# Side-chain changes in an antibody Fv directed at MJ0746

A helical lysine, flanked by methionines and glutamates, marks the site studied here on MJ0746, an uncharacterized protein from Methanocaldococcus jannaschii. All structures and binding effects described below are computed; none is measured.

Target sequence: MELDLINEHKIGVTKGTELEKEVQANFEGECKEVGLYLAMARQAQREGLPEVAEVLIRIAMEEAQHAAHFAEMNGLISENLKENIEMMLKGECMANKEKKAAATKAKELGIDPAHDFFDESSRDEARHAKMLKGILDRYFK

Starting Fv: VH: QVQLVQSGAEVKKPGASVKVSCKAFGYNIYRSFIHWVRQAPGQGLEWVGWIIAIFDMKRYAQKFQGRVTMTRDTSISTAYMELSRLRSDDTAVYYCAREKPDDFWVFDSWGQGTMVTVSS VL: DIQMTQSPSSVSASVGDRVTIACQASQYIDDELNWYQQRPGKAPQLLIYKASTLESGVPSRFSGSGSGTDFTLTINSLQPEDFATYYCQQGDDELLTFGGGTKLEIK

The predicted pose of the binder on its target:
Amino acid sequence: MELDLINEHKIGVTKGTELEKEVQANFEGECKEVGLYLAMARQAQREGLPEVAEVLIRIAMEEAQHAAHFAEMNGLISENLKENIEMMLKGECMANKEKKAAATKAKELGIDPAHDFFDESSRDEARHAKMLKGILDRYFK
Amino acid sequence: QVQLVQSGAEVKKPGASVKVSCKAFGYNIYRSFIHWVRQAPGQGLEWVGWIIAIFDMKRYAQKFQGRVTMTRDTSISTAYMELSRLRSDDTAVYYCAREKPDDFWVFDSWGQGTMVTVSS
Amino acid sequence: DIQMTQSPSSVSASVGDRVTIACQASQYIDDELNWYQQRPGKAPQLLIYKASTLESGVPSRFSGSGSGTDFTLTINSLQPEDFATYYCQQGDDELLTFGGGTKLEIK
Repeated sequence: MELDLINEHKIGVTKGTELEKEVQANFEGECKEVGLYLAMARQAQREGLPEVAEVLIRIAMEEAQHAAHFAEMNGLISENLKENIEMMLKGECMANKEKKAAATKAKELGIDPAHDFFDESSRDEARHAKMLKGILDRYFK
Repeated sequence: QVQLVQSGAEVKKPGASVKVSCKAFGYNIYRSFIHWVRQAPGQGLEWVGWIIAIFDMKRYAQKFQGRVTMTRDTSISTAYMELSRLRSDDTAVYYCAREKPDDFWVFDSWGQGTMVTVSS
Repeated sequence: DIQMTQSPSSVSASVGDRVTIACQASQYIDDELNWYQQRPGKAPQLLIYKASTLESGVPSRFSGSGSGTDFTLTINSLQPEDFATYYCQQGDDELLTFGGGTKLEIK
């Protein structure tokens, strides 16, 4: 049965319009705020305020949901899921190498906490790349 | 259909800077690697670098480090390459090119080229 | 950097001929080798990627082969529009490099 629907979701509705710059600014601002709220949540945990940390995490997730909608409104992802996953796989592969290089630089500078986290996150990016590759191999030829 | 349209020819004196633009049609440059490749008169192709907005990343060939700056304005689907401290051997046609979505480092669309002439 | 050496630098041939162009990488690049055609006064166009995969719309008279360090572009039964310059390009490293080019001229 062929479906005849109205009010279907569309990607890119604000791309090329007067709203494109405002949508882009909101996307970028919301993405930044996700990281900041999660950093504040980490601070709240260290200060023994886990209920405050929970509120900050909830706010961060709402900002992330807003960012996703703004990304769709400006067509920052395509309508082809395979293409989006392929692009992000490239990003994870590059981030893996960039973060390892930053870890090496941090070691040269004697900044152990920076080395440790860059090295750890480099390994996380490698794992993310394998997860995305696994999706492509299993669901997208 | 994907199309890359570049800014017009430029004539510059040694020591000046040039900024070439590359406007994309038919796709969103936010999630595309845009490469710059140059070709001196009668010579082969030489890779200059790439930029990608979604990851806020760029990479330059070593011979251009310190002289090239790549930027973009995704709101108008345009990438830019600026080359400073120009020399006569920077005279070339400068191309922008799009990287294929499903393969690393494969250029499936090219701009028409921008002639930059550096002369006294 | 990975150096790419093309040979010959030029070749003269007639319509209908078979032409083979070689490309050698300075180190192992698996199958990460691409071929482009550039007609006089025009931008390059992708012919073959990953050593042997034809880009959509490219005539079947073009074929690519090789892996590791030695690669070949073959044009069977040359047509008038094939007289152009051909470039190989390695895509194994993010610091991309091109071969010096092979100019295919009409005899």

Binder residues carry the label VH or VL, and unlabelled residues belong to the target. Numbering runs sequentially along each chain and follows no antibody scheme.

## 1. VH positions 31 and 104

With methionine in place of VH Arg31 and glutamate in place of VH Phe104, the Fv is predicted to bind worse. The arginine hydrogen-bonds to the Gly75 backbone and lies along Leu76, Ile77 and Ser78, while the phenylalanine rests against Lys90. The variant cannot be placed reliably, so the fate of these contacts is unknown. The starting Fv remains the working design.

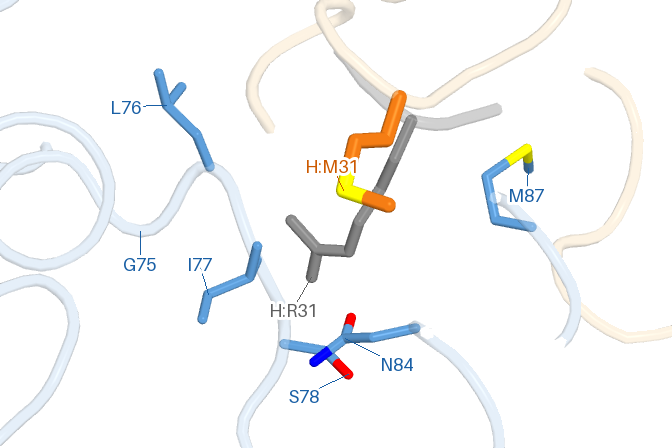
Methionine (orange) in place of VH Arg31 (gray), with target residues including Gly75, Leu76, Ile77 and Ser78 in blue. In every panel, a dashed line is a polar contact in that particular model; a bond that most other predictions lack is treated as absent in the text.

## 2. VH position 103 and VL position 32

Glutamate in place of VH Asp103, with tyrosine in place of VL Glu32, comes out behind in the prediction. The aspartate makes a backbone hydrogen bond with Lys90, and VL Glu32 has no consistent target partner. The new binding geometry is uncertain, leaving the loss unexplained.

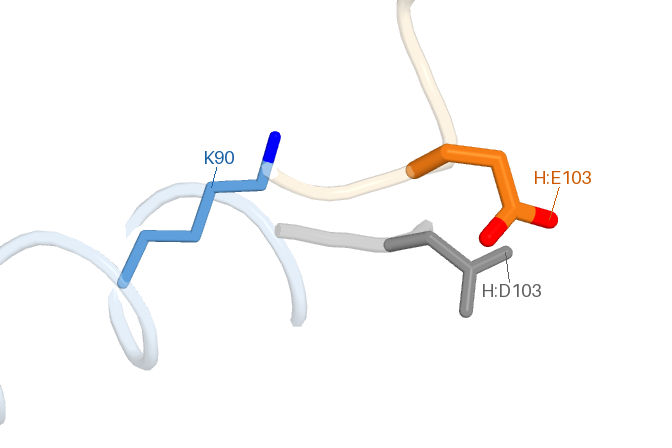
Glutamate in place of VH Asp103, shown with Lys90.

## 3. VH positions 50 and 101

Methionine in place of VH Trp50 and glutamate in place of VH Pro101 are predicted to weaken binding. Originally, the tryptophan covers Met94 and the proline backbone hydrogen-bonds to Lys90. Losing a broad ring or loosening CDR-H3 could be responsible, but there is no dependable structure of the variant to check.

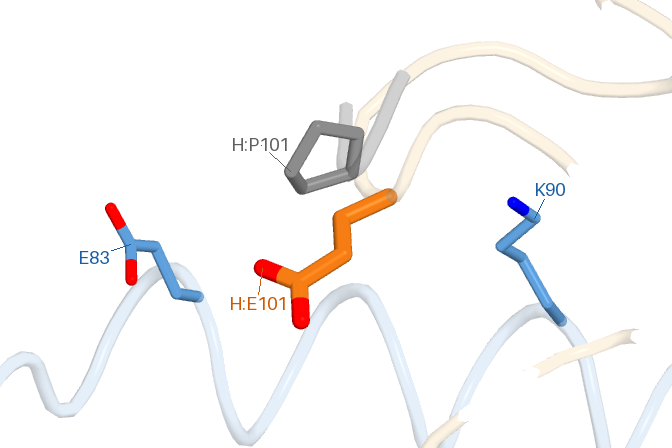
Glutamate in place of VH Pro101, with Glu83 and Lys90.

## 4. VH positions 28 and 54

Leucine in place of VH Asn28 and phenylalanine in place of VH Ile54 leave predicted binding about the same. The leucine gives up a hydrogen bond to the Gly75 backbone and leans on Lys15. The phenylalanine meets Met87 and Met88, where isoleucine only grazes Met88. Elsewhere, VH Asp73 gains a salt bridge to Lys21, while VH Phe55 loses Met88. Gains and losses appear to cancel, and neither mutation is kept.

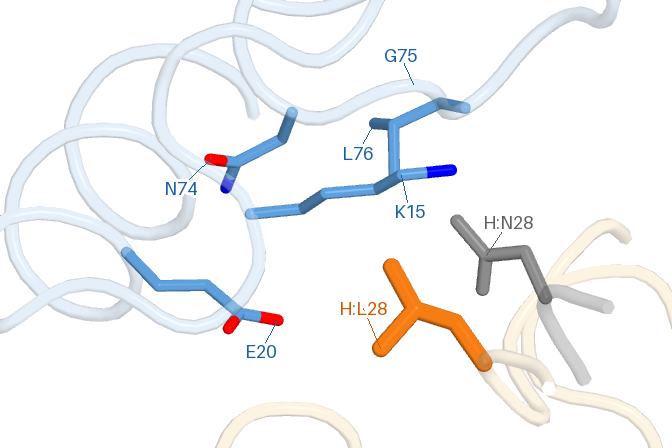
Leucine in place of VH Asn28, with Lys15, Gly75 and Leu76.

## 5. VH positions 33 and 105

The variant with tryptophan in place of VH Phe33 and tyrosine in place of VH Trp105 comes out level in the prediction. The larger ring at VH 33 adds Gly91 to its Lys90 and Met94 contacts, and the tyrosine settles against Met94, which its predecessor hardly reaches. VH Met57, however, leaves Met94 and Glu98, possibly offsetting the gain. The working design is unchanged.

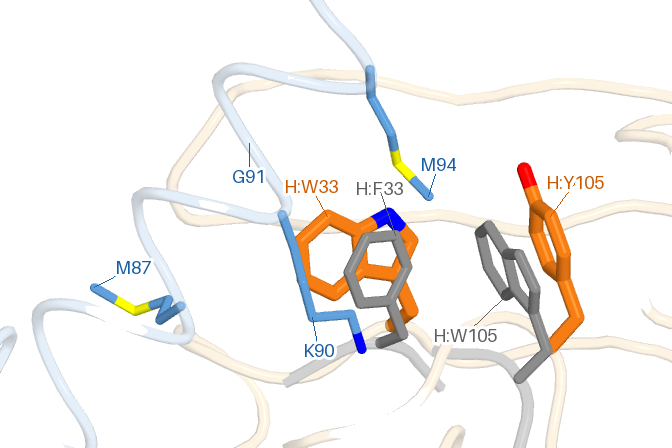
Tryptophan in place of VH Phe33 and tyrosine in place of VH Trp105, with Lys90, Gly91 and Met94.

## 6. VH positions 57 and 99

With isoleucine in place of VH Met57 and tryptophan in place of VH Glu99, the modelled interface deteriorates sharply. The methionine lies against Met94 and Glu98, and the glutamate forms a salt bridge with Lys90. A bulky, neutral indole cannot supply that charge pair. This is a plausible cause, although the mutations are not separated and the new placement is unreliable.

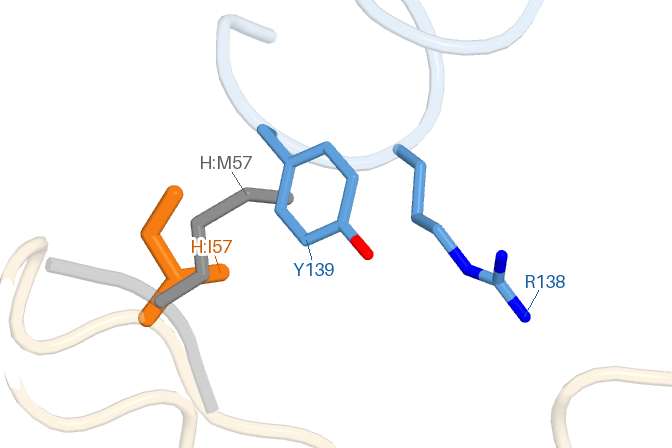
Isoleucine in place of VH Met57, with the old binder overlaid on the new pose and Arg138 and Tyr139 drawn.

## 7. VH positions 30 and 31

Tryptophan in place of both VH Tyr30 and VH Arg31 makes little difference to predicted binding. VH Trp30 retains the Leu76 contact, hydrogen-bonds to its backbone and reaches Phe27. VH Trp31 keeps Ser78 but exchanges the rest of the arginine's loop contacts for Glu83 and Met87. The rings seem to redistribute contact without net benefit and are not retained.

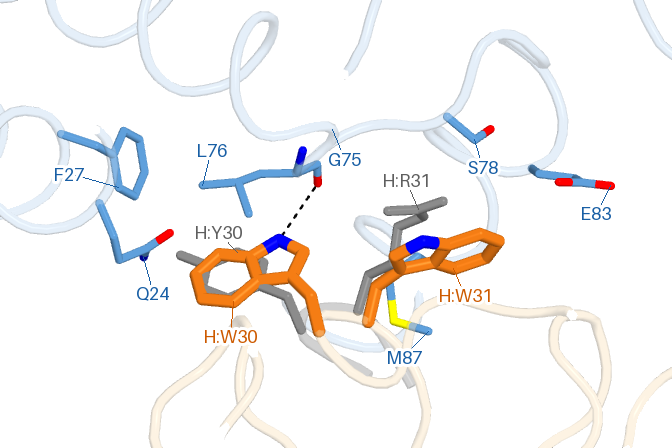
Tryptophan in place of VH Tyr30 and VH Arg31, with Phe27, Leu76, Ser78, Glu83 and Met87.

## 8. VH positions 31 and 59

An Fv with threonine in place of VH Arg31 and tyrosine in place of VH Arg59 is less likely to bind, by the model. The first arginine holds the Gly75–Ser78 loop, and the second pairs with Glu98. No trustworthy arrangement emerges, but removing positive charge may suit this glutamate-bearing surface poorly.

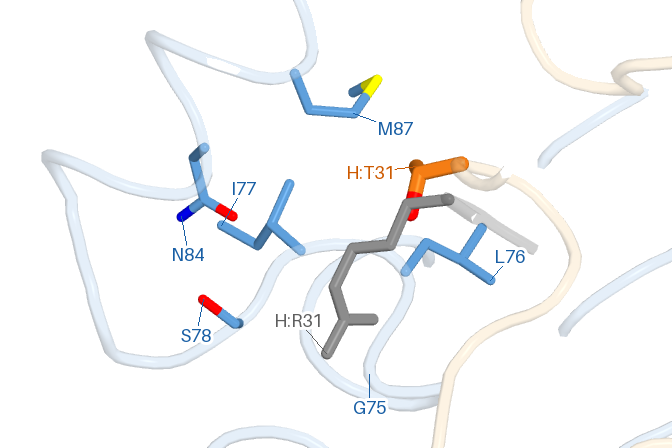
Threonine in place of VH Arg31, with Gly75, Leu76, Ile77 and Ser78.

## 9. VH positions 55 and 105

Methionine in place of VH Phe55, together with valine in place of VH Trp105, is predicted to weaken binding. The phenylalanine sits over Met87, Met88 and Gly91, whereas the tryptophan only brushes Met94. Glycine leaves room for a ring to lie close to a helix, so losing that fit may matter, though the variant's geometry is too uncertain to tell.

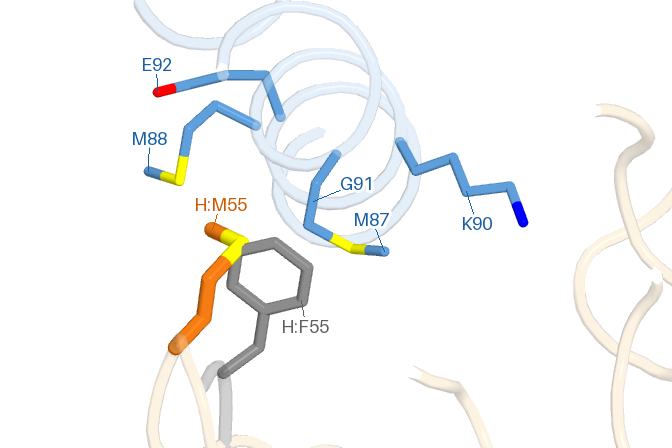
Methionine in place of VH Phe55, with Met87, Met88 and Gly91.

## 10. VH position 57

With lysine in place of VH Met57, the modelled interface improves. Methionine touches Met94 and Glu98; lysine gives up Met94 but still lies along Glu98 and adds a salt bridge to it. VH Ser75 also loses contact with Lys21. The gain belongs to this single mutation and probably reflects a long side chain that now ends in a complementary charge. This variant becomes the working design.

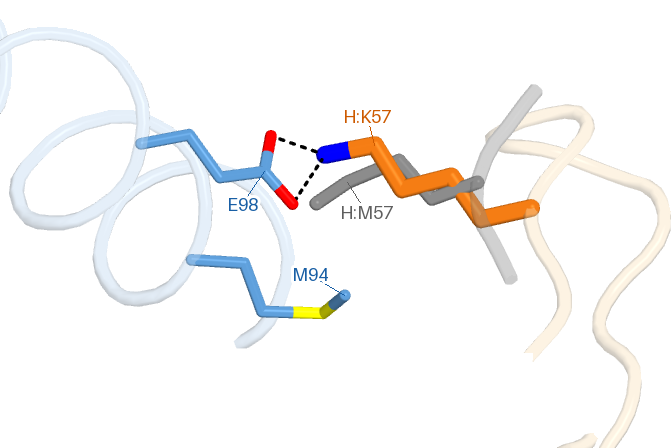
Lysine in place of VH Met57, with Met94 and Glu98.

## 11. VH positions 102 and 104

Serine in place of VH Asp102 and tryptophan in place of VH Phe104 come out ahead in the prediction. The aspartate puts a negative charge near Glu86, which the neutral serine just skims. The tryptophan contacts Lys90, whereas the phenylalanine in the working design also reaches Cys93 and Met94. Relief of repulsion is therefore an attractive explanation, but neither mutation is tested alone. Both are carried forward.

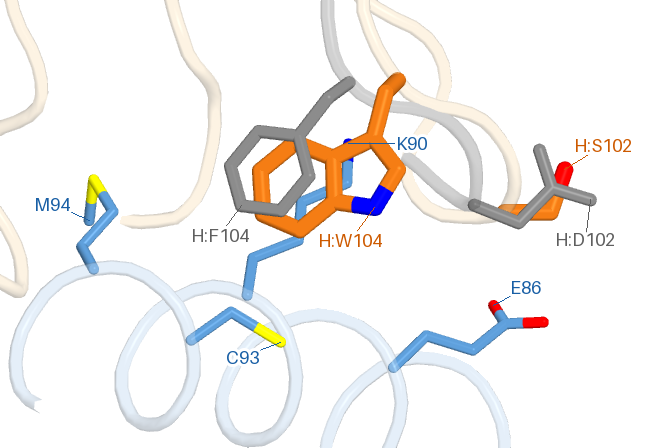
Serine in place of VH Asp102 and tryptophan in place of VH Phe104, with Glu86, Lys90, Cys93 and Met94.

## 12. VH positions 31 and 101

Given isoleucine in place of VH Arg31 and threonine in place of VH Pro101, the Fv is predicted to bind about as well as before. Isoleucine trades the Gly75–Ser78 loop for Met87. Threonine keeps the proline's Met87 contact and hydrogen-bonds to Glu86, but loses Glu83 and the backbone bond to Lys90. The exchanges apparently balance, and the working design stands.

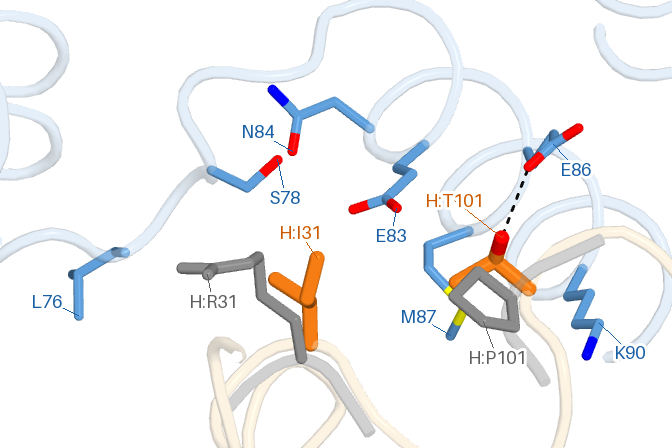
Isoleucine in place of VH Arg31 and threonine in place of VH Pro101, with Leu76, Glu86, Met87 and Lys90.

## 13. VH positions 54 and 99

Glutamate in place of VH Ile54 and tyrosine in place of VH Glu99 make binding far less likely, by the model. The isoleucine lightly touches Leu76 and Met88, nonpolar surroundings for a carboxylate, and tyrosine cannot reproduce the salt bridge to Lys90. The variant has no reliable placement, but the parallel with variant 6 suggests that the charge at VH 99 matters.

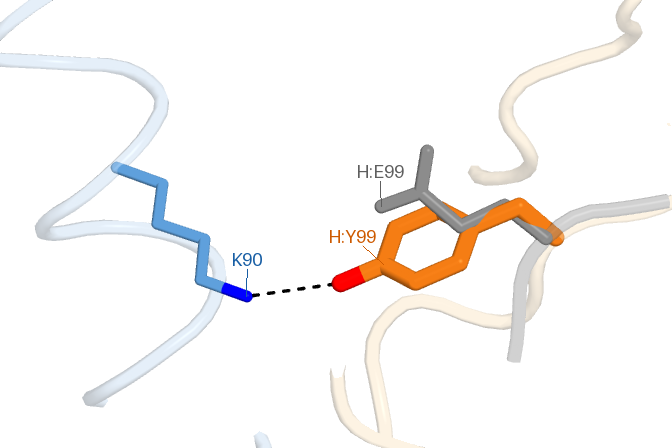
Tyrosine in place of VH Glu99, with the old binder overlaid on the new pose and Lys90 drawn.

## 14. VH positions 34 and 106

With methionine in place of VH Ile34 and threonine in place of VH Val106, the Fv is predicted to bind better. Neither position contacts the target consistently, before or after. Elsewhere, VH Ile54 gains Met87, VH Ser102 hydrogen-bonds to Glu86 and VH Trp104 reaches Leu89, while VH Lys100 and VH Pro101 lose backbone bonds to Lys90. The effect is presumably indirect, perhaps a resettling of the loops. Both mutations join the working design.

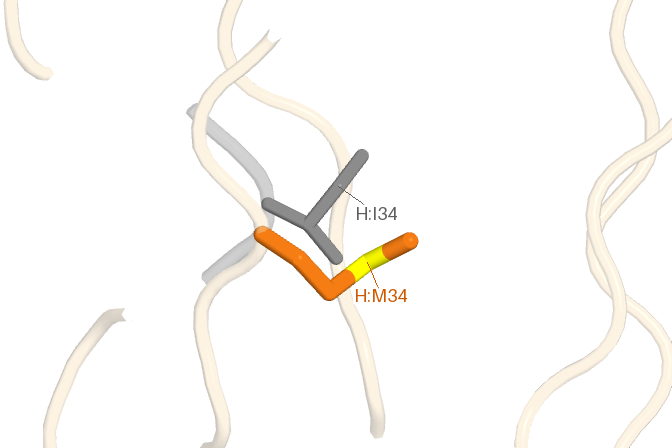
Methionine in place of VH Ile34, with no target residue near enough to draw.

## 15. VH positions 57 and 104

Methionine in place of VH Lys57 and phenylalanine in place of VH Trp104 restore the starting residues and are predicted to weaken binding greatly. Methionine regains Met94 but forfeits the salt bridge to Glu98. Phenylalanine contacts Lys90 and Met94, where tryptophan spans Leu89, Lys90 and Cys93. VH Ser102 also loses its bond to Glu86. Variant 10 suggests that removing the lysine contributes; the ring's share is unresolved.

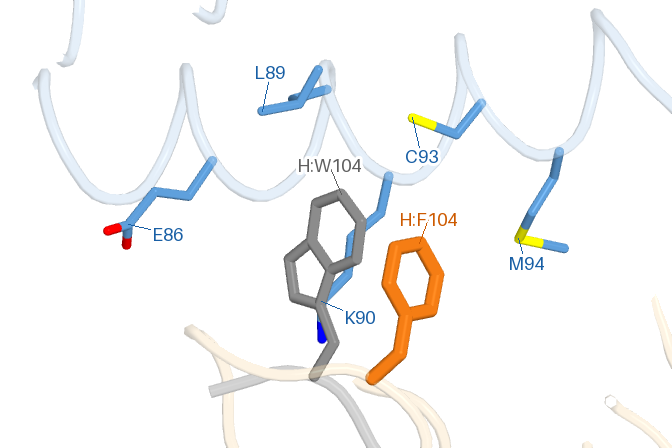
Phenylalanine in place of VH Trp104, with Leu89, Lys90, Cys93 and Met94.

## 16. VH positions 55 and 104

Tryptophan in place of VH Phe55, with aspartate in place of VH Trp104, comes out behind in the prediction. The larger ring still meets just Met87, Met88 and Gly91. The aspartate gains a salt bridge to Lys90 but abandons Leu89 and Cys93, and the bond between VH Ser102 and Glu86 disappears. A new charge pair may not repay the lost packing, although either mutation could be responsible.

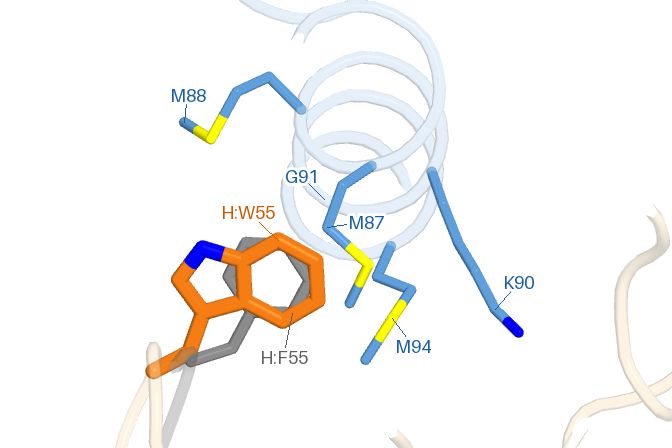
Tryptophan in place of VH Phe55, with Met87, Met88 and Gly91.

## The resulting design and the target's preferences

Variant 14 is the best overall and is predicted to bind far better than the starting Fv, with moderate confidence in its interface. It carries VH Met34, VH Lys57, VH Ser102, VH Trp104 and VH Thr106.

Final Fv: VH: QVQLVQSGAEVKKPGASVKVSCKAFGYNIYRSFMHWVRQAPGQGLEWVGWIIAIFDKKRYAQKFQGRVTMTRDTSISTAYMELSRLRSDDTAVYYCAREKPSDWWTFDSWGQGTMVTVSS VL: DIQMTQSPSSVSASVGDRVTIACQASQYIDDELNWYQQRPGKAPQLLIYKASTLESGVPSRFSGSGSGTDFTLTINSLQPEDFATYYCQQGDDELLTFGGGTKLEIK

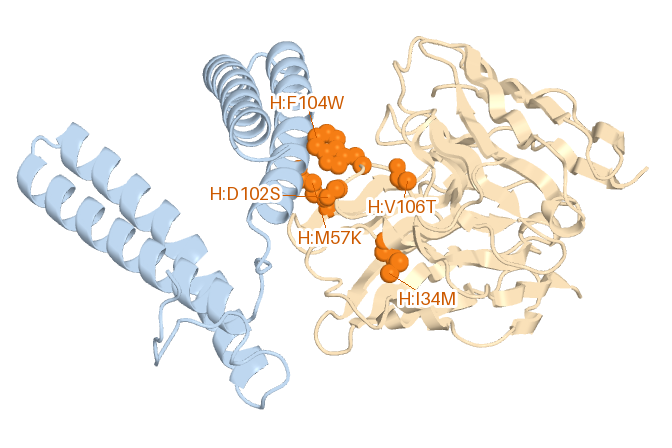
The final complex, with the target pale blue, the binder pale orange and side chains that differ from the start as orange spheres.

The predictions favor a VH interface that combines aromatic packing with matched charges. VH Phe33, VH Trp50 and VH Phe55 cover the methionine-rich helix face, assisted by VH Ile54, while VH Trp104 and VH Trp105 lie against Lys90. Around these, the favored pattern is long, positive side chains at VH 57 and VH 59 for Glu98, an acid at VH 99 for Lys90, and a small, neutral hydrogen-bonding residue at VH 102 for Glu86. Only the lysine at VH 57 is supported by an isolated mutation.

VH 28, VH 30 and VH 31 engage the Gly75–Ser78 loop and accept some alternatives without predicted gain, while the noncontacting pair VH Met34 and VH Thr106 appears to help indirectly. Although the evidence comes from paired mutations, the predictions argue against aromatics at VH 99, acids at VH 54, VH 101, VH 102 or VH 104, and giving up the rings at VH 50 or VH 55.